Student: The target is a lipocalin-like domain-containing protein from Chitinophagaceae, with this sequence: MKRILLSLVIIIAFASCDTLQNASNSTGSVFTLNGQWKLNSNLPENTIVGTIVTVTPFVAEGKITLLANNSQCYRENDVKWKDIVTDKAGGFNLNNLLMTCTGGVMNYVPATIKVVNNDEIRLVGKNVAGAENTQVWMRVK

The starting nanobody, numbered sequentially along its chain, is: QVQLQESGGGLVQAGGSLRLSCAVSGIPASTYNAYWYRQAPGKQRELVAIIKRDGSTDYADSAKGRFTISRDNTKNTVYLQMDNLKPEDTAVYYCNAAHRLVLYWGQGTQVTVSS

Co-folded model of the target and the binder:
């Protein structure tokens, strides 16, 4: 594992500890959404916890590459996250797939990914019931 | 390797001007969206200005009419011209570049506006 050093910028002294101000950018100079992400928390029911979404560099999409705890009829290789773009708050906007088993309907709804640190992101958006929901996704190493 | 280096910060009197620079290396000019953010002590980081790959710009309400983001593709450098500075503009200013779902941050440059 290679850490990007900030040795290239000497203009500013080290900032004091800033736990709250690091909510979206806590780990330093580089973050990548590319790679594999495992759903760690999806309260209240924790549906699909353990599912892995893989994001690849040239397609602004995340595909389901491993399913777990799936009672909502998701399928492997479903595009879980599509139209991924950076947002104004240092994270990402996207369309998130919400599945129901009735007729195999695929429903993409707007969502935001907030970056907590290099290994944790939070997806914020409405669930199938229309309520705001926050999912915690952890990077797979 | 990708590097972002901010410069141009400093101490300035209210009503004055500063120009911030962000020298970018390791990614080609015009292939990334660029951003300026700022963070005052005890406050959350906030967006100041955006310049997209296609040259289009957008600004936070607090910056409109006073700040101008621009880029020079021959130098691979992004600028923030700040005019009519106010004490509330005092913050560390951060350059950010977004390329292929990767976010690169500089270390920041301090801007202090005295009344």

Where do they meet?

Tutor: The binder's CDR3 and neighbouring Trp105 pair backbone to backbone with the target's Ser29, Phe31 and Leu33. Nearby, binder Tyr35 hydrogen-bonds to target Thr86, while binder Tyr37, Leu47, Ile50 and Asp58 surround target Lys88. All structures and binding effects here are computed and would need testing in the laboratory.

Student: What does Leu101Phe do in the binder's CDR3?

Tutor: It gives a large predicted loss. Leu101 makes a backbone hydrogen bond with target Leu33 and nestles against Leu33, Ile84 and Phe92. The mutant has no reliable pose; a rigid ring may fit this hydrophobic patch badly.

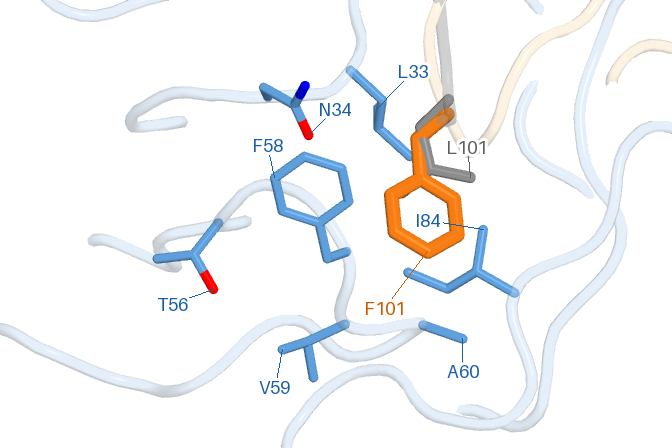
Leu101Phe near target Leu33, Phe58 and Ile84, with the old side chain gray, the new one orange and target residues blue. In every panel, a dashed line is a polar contact in that particular model; some don't hold up in repeat predictions, and the text doesn't count them.

Student: And Leu101Asn together with Tyr104Met?

Tutor: That mutant is a much poorer predicted binder. It replaces both the leucine on that patch and the ring resting on target Val30. With no trustworthy pose and both edits made together, neither can be singled out.

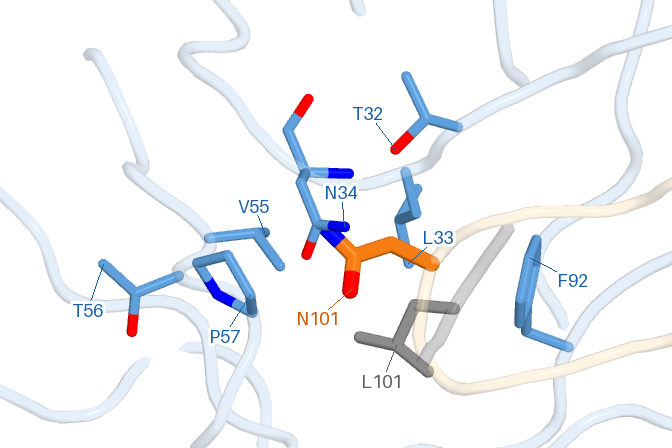
Leu101Asn, laid onto the earlier design's pose, near target Leu33, Asn34 and Phe92.

Student: What about Ile50Arg in CDR2?

Tutor: Predicted binding is about the same, so Ile50 stays. Both residues lie against target Lys88, and arginine's carbon stem may substitute for isoleucine despite the like charges.

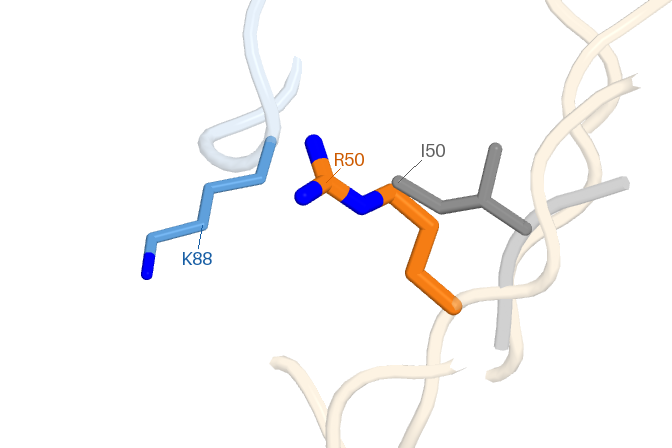
Ile50Arg beside target Lys88.

Student: How does Leu101Ile fare?

Tutor: The predicted loss is large, and no dependable pose emerges. Isoleucine is as hydrophobic as leucine but branches nearer the backbone, so shape probably matters against the target's Leu33, Ile84 and Phe92.

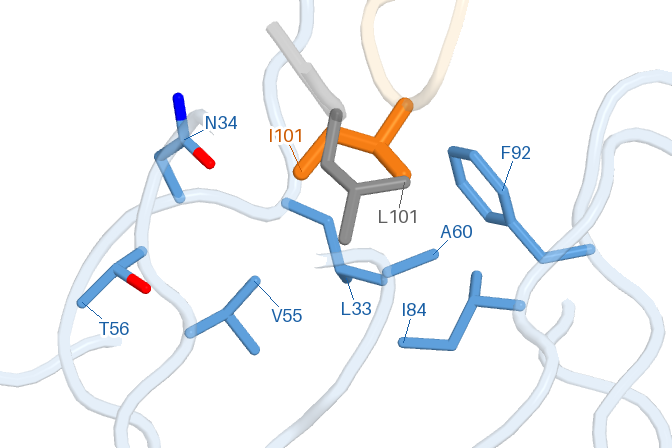
Leu101Ile near target Leu33, Ile84 and Phe92.

Student: And Tyr104Leu?

Tutor: It is a poorer predicted binder. Tyrosine's broad ring may cover target Val30 better than leucine can, though the mutant's pose is too uncertain to tell.

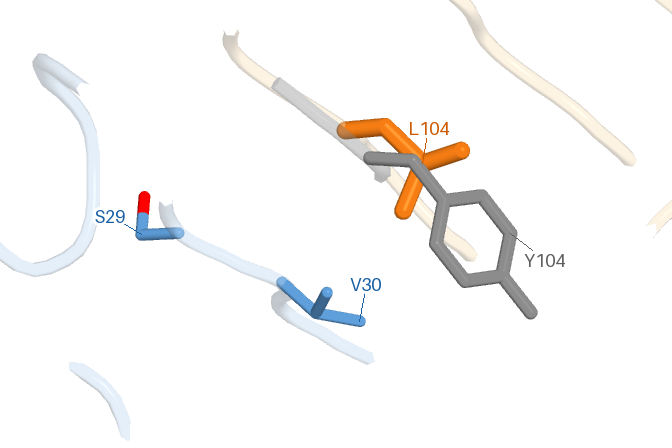
Tyr104Leu beside target Ser29 and Val30.

Student: What happens with Asp58Asn in CDR2?

Tutor: The prediction hardly changes, and Asp58 stays. Neutral asparagine loses the salt bridge to target Lys88 and finds no lasting replacement, suggesting that aspartate's bridge contributes little in this design.

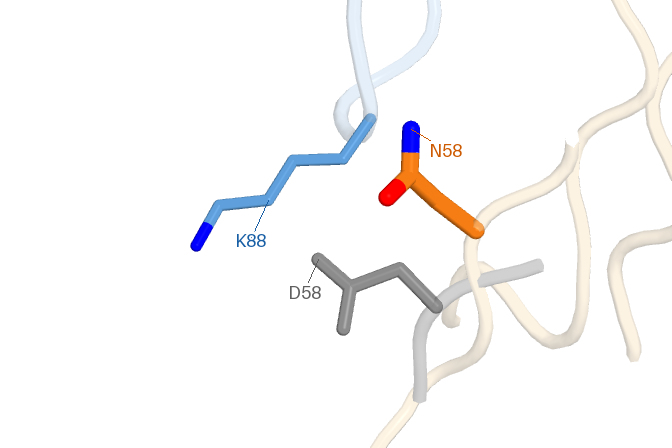
Asp58Asn beside target Lys88.

Student: What about Asn33Asp in CDR1?

Tutor: That brings a predicted gain and becomes the current lead. Both side chains only graze target Thr86. The pose shifts, perhaps in response to the added charge, but the contacts don't explain the gain.

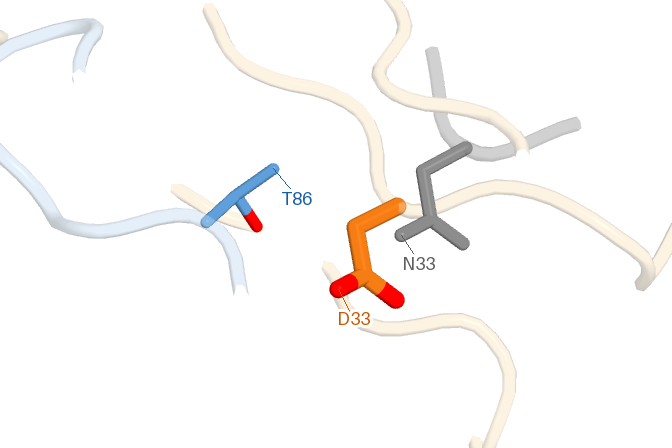
Asn33Asp beside target Thr86.

Student: With Asp33 in place, what does Val102Glu do in CDR3?

Tutor: It gives a predicted loss. Valine rests against target Thr32; glutamate keeps that contact and adds a hydrogen bond to it. The cost of confining a long, charged side chain may outweigh the bond.

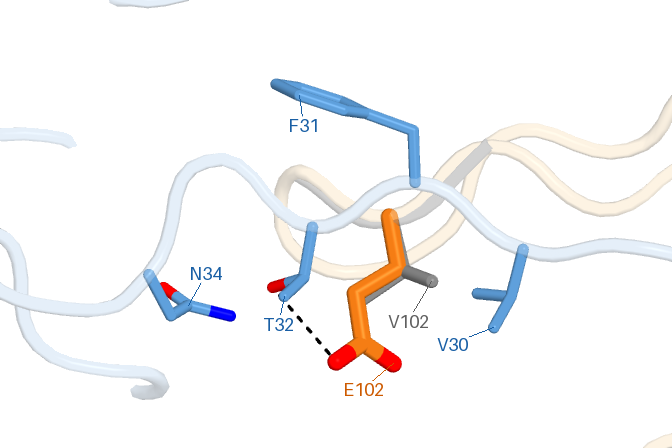
Val102Glu near target Val30, Thr32 and Asn34.

Student: And Leu101Met?

Tutor: This is a much poorer predicted binder than the current lead. Methionine keeps the backbone bond and the contacts with target Leu33, Ile84 and Phe92, and also reaches Ala60. The pose moves, but the contacts alone don't account for the loss.

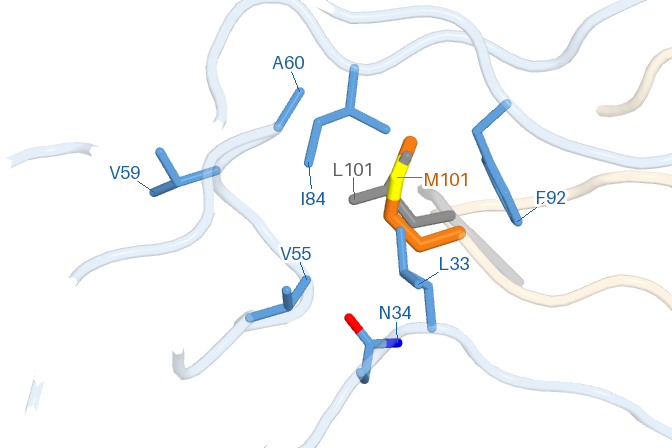
Leu101Met near target Leu33, Ala60, Ile84 and Phe92.

Student: How about Thr57Ile with Asp58Glu, both in CDR2?

Tutor: The pair gives a predicted gain, and both enter the current lead. Binder position 57 makes no persistent target contact either way, while Glu58 retains the salt bridge to target Lys88. Its longer reach may improve that bridge, but the credit cannot be divided between the edits.

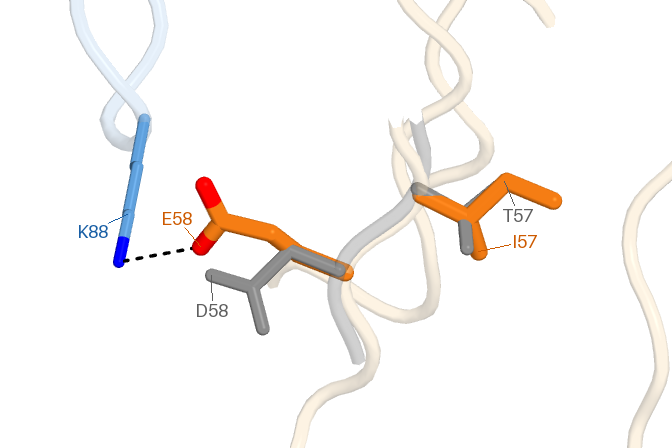
Asp58Glu and Thr57Ile, with target Lys88.

Student: What about Asp33Lys with Arg100Ile?

Tutor: Predicted binding is essentially unchanged, and neither is kept. Binder Lys33 hydrogen-bonds to target Thr86, which aspartate only brushed. In CDR3, Ile100 still leans on target Phe58 but lacks Arg100's backbone hydrogen bond to target Asn34. The effects might cancel, or both be small.

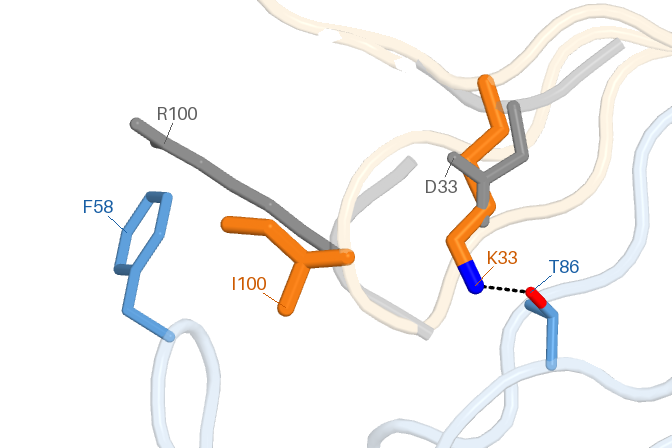
Arg100Ile and Asp33Lys, with target Phe58 and Thr86.

Student: And Glu58Ser?

Tutor: A predicted loss follows. Short, uncharged serine gives up the salt bridge to target Lys88 and makes no stable contact. Since Asp58Asn is tolerated in the starting design, the bridge's value may depend on glutamate's reach or its surroundings.

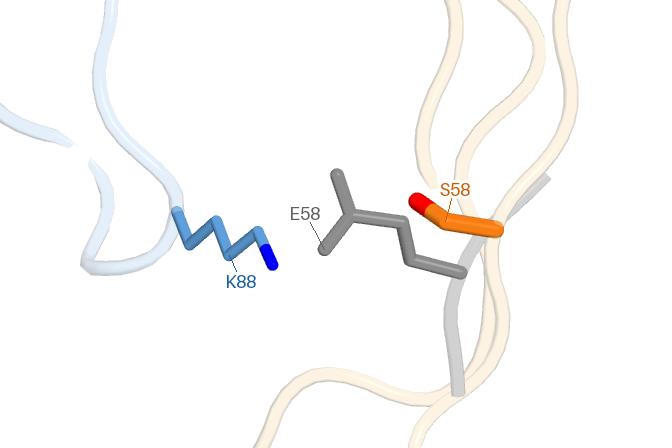
Glu58Ser beside target Lys88.

Student: What does Val102Thr do?

Tutor: It is a better predicted binder and becomes the current lead. Threonine keeps valine's shape against target Thr32 and adds a hydrogen bond, plausibly without glutamate's cost in length and charge. Some contacts drop away: binder Tyr37 with the backbone of target Gly90, and the packing of binder Leu101 and Leu103 against target Leu33 and Phe31, respectively.

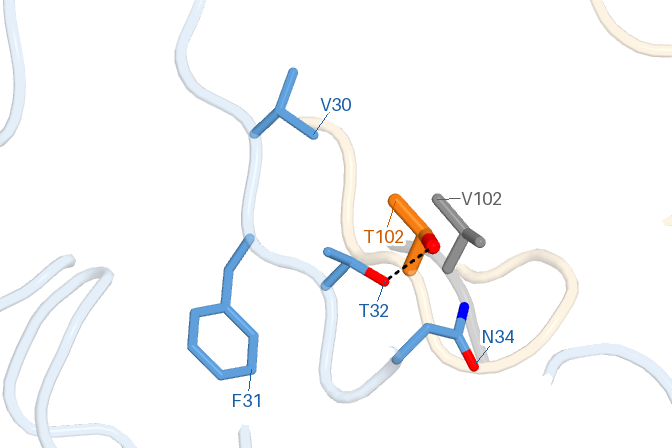
Val102Thr near target Val30, Thr32 and Asn34.

Student: How does Leu101Gln fare on that design?

Tutor: The prediction stays about level, so Leu101 remains. Glutamine keeps the backbone bond to target Leu33 and leaves Ile84 and Phe92, instead touching Ala60 and hydrogen-bonding to Asn34 and the Thr56 backbone. These polar bonds may compensate for the lost packing, although the other edits here are made on earlier designs and aren't directly comparable.

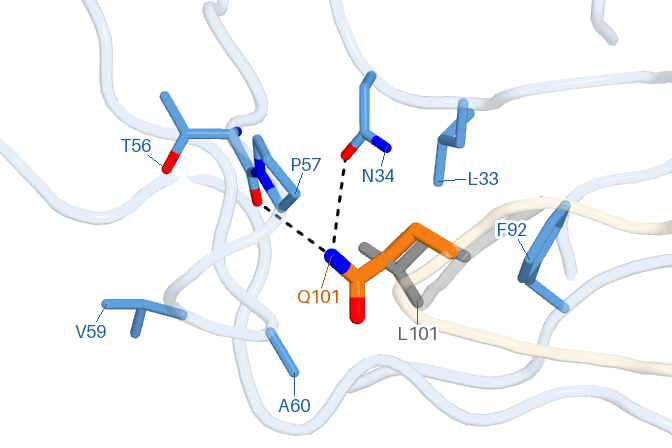
Leu101Gln near target Asn34, Thr56 and Ala60.

Student: And Thr102Ile?

Tutor: That produces a predicted loss. Isoleucine still touches target Thr32 but cannot hydrogen-bond through its side chain. Binder Leu103 regains its packing against target Phe31, evidently too little to compensate, which supports a role for the hydroxyl.

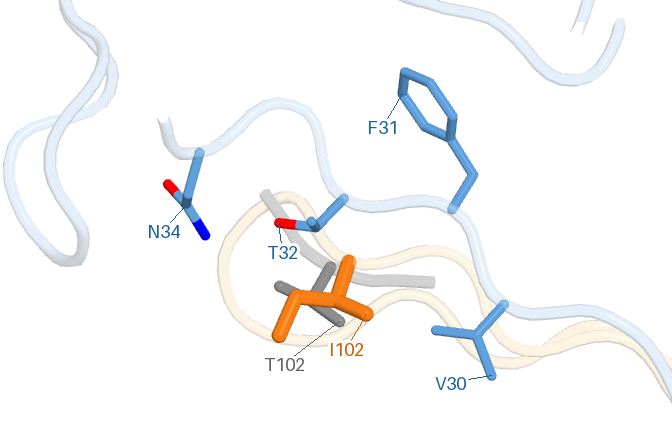
Thr102Ile near target Phe31, Thr32 and Asn34.

Student: What about Asp33Pro with Tyr104Phe?

Tutor: The mutant is a poorer predicted binder. Binder Pro33 still skims target Thr86 and Phe104 still covers target Val30, so the contacts offer no explanation. Proline's rigidity, the lost charge or the missing tyrosine hydroxyl could each be responsible.

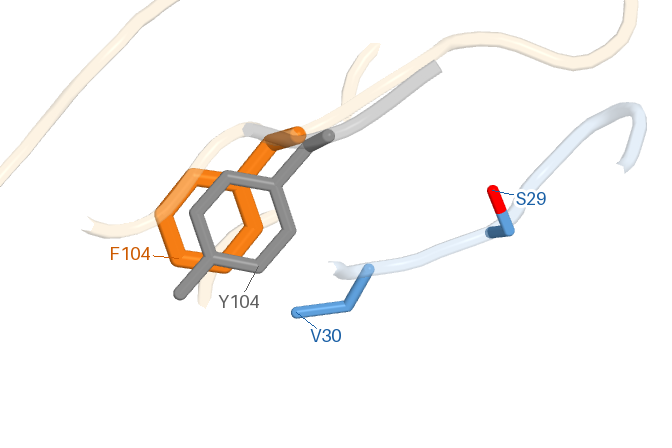
Tyr104Phe beside target Ser29 and Val30.

Student: And Arg100Gly?

Tutor: There is no real predicted change, and Arg100 stays. Glycine loses the bond to target Asn34 and only brushes Phe58 and Thr86. However, binder His99 now settles against target Phe58 and binder Leu101 against target Leu33, so neighbours may take up the slack.

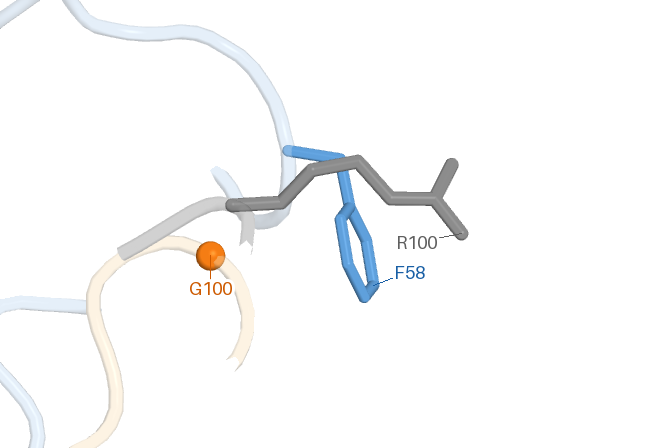
Arg100Gly beside target Phe58.

Student: Which design comes out best overall?

Tutor: The one carrying Asn33Asp, Thr57Ile, Asp58Glu and Val102Thr. It is a far better predicted binder than the start, with a confidently modelled interface where framework Gln107 also meets target Ser26, Thr27 and Gly28. Its sequence is: QVQLQESGGGLVQAGGSLRLSCAVSGIPASTYDAYWYRQAPGKQRELVAIIKRDGSIEYADSAKGRFTISRDNTKNTVYLQMDNLKPEDTAVYYCNAAHRLTLYWGQGTQVTVSS

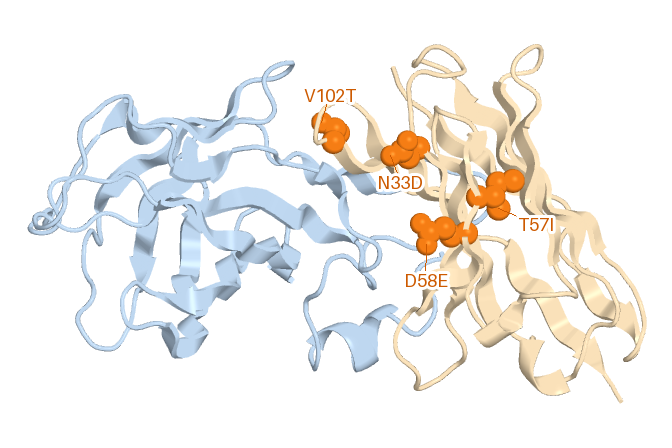
The whole final complex, with the target pale blue, the binder pale orange and the side chains that differ from the start as orange spheres.

Student: So what does this target want from a binder?

Tutor: The predictions favor backbone pairing of binder residues 101, 103 and 105 with target Leu33, Phe31 and Ser29. Along that stretch, they favor leucine at 101 against target Ile84 and Phe92, with glutamine a comparable alternative; small, hydroxyl-bearing threonine at 102 against target Thr32; and tyrosine at 104 over target Val30.

Facing target Lys88, they favor glutamate at binder 58, alongside Ile57. Aspartate is preferred to asparagine at binder 33, for unclear reasons, while binder positions 50 and 100 appear tolerant. The binder's Tyr35 and Ala98 at target Thr86, Tyr37 and Leu47 at Lys88, and Leu103 at Phe92 persist, but no edit tests them.

The predictions disfavor phenylalanine, isoleucine or methionine at binder 101, glutamate or isoleucine at 102, leucine at 104 and serine at 58, as well as Asn101 paired with Met104 and Pro33 paired with Phe104.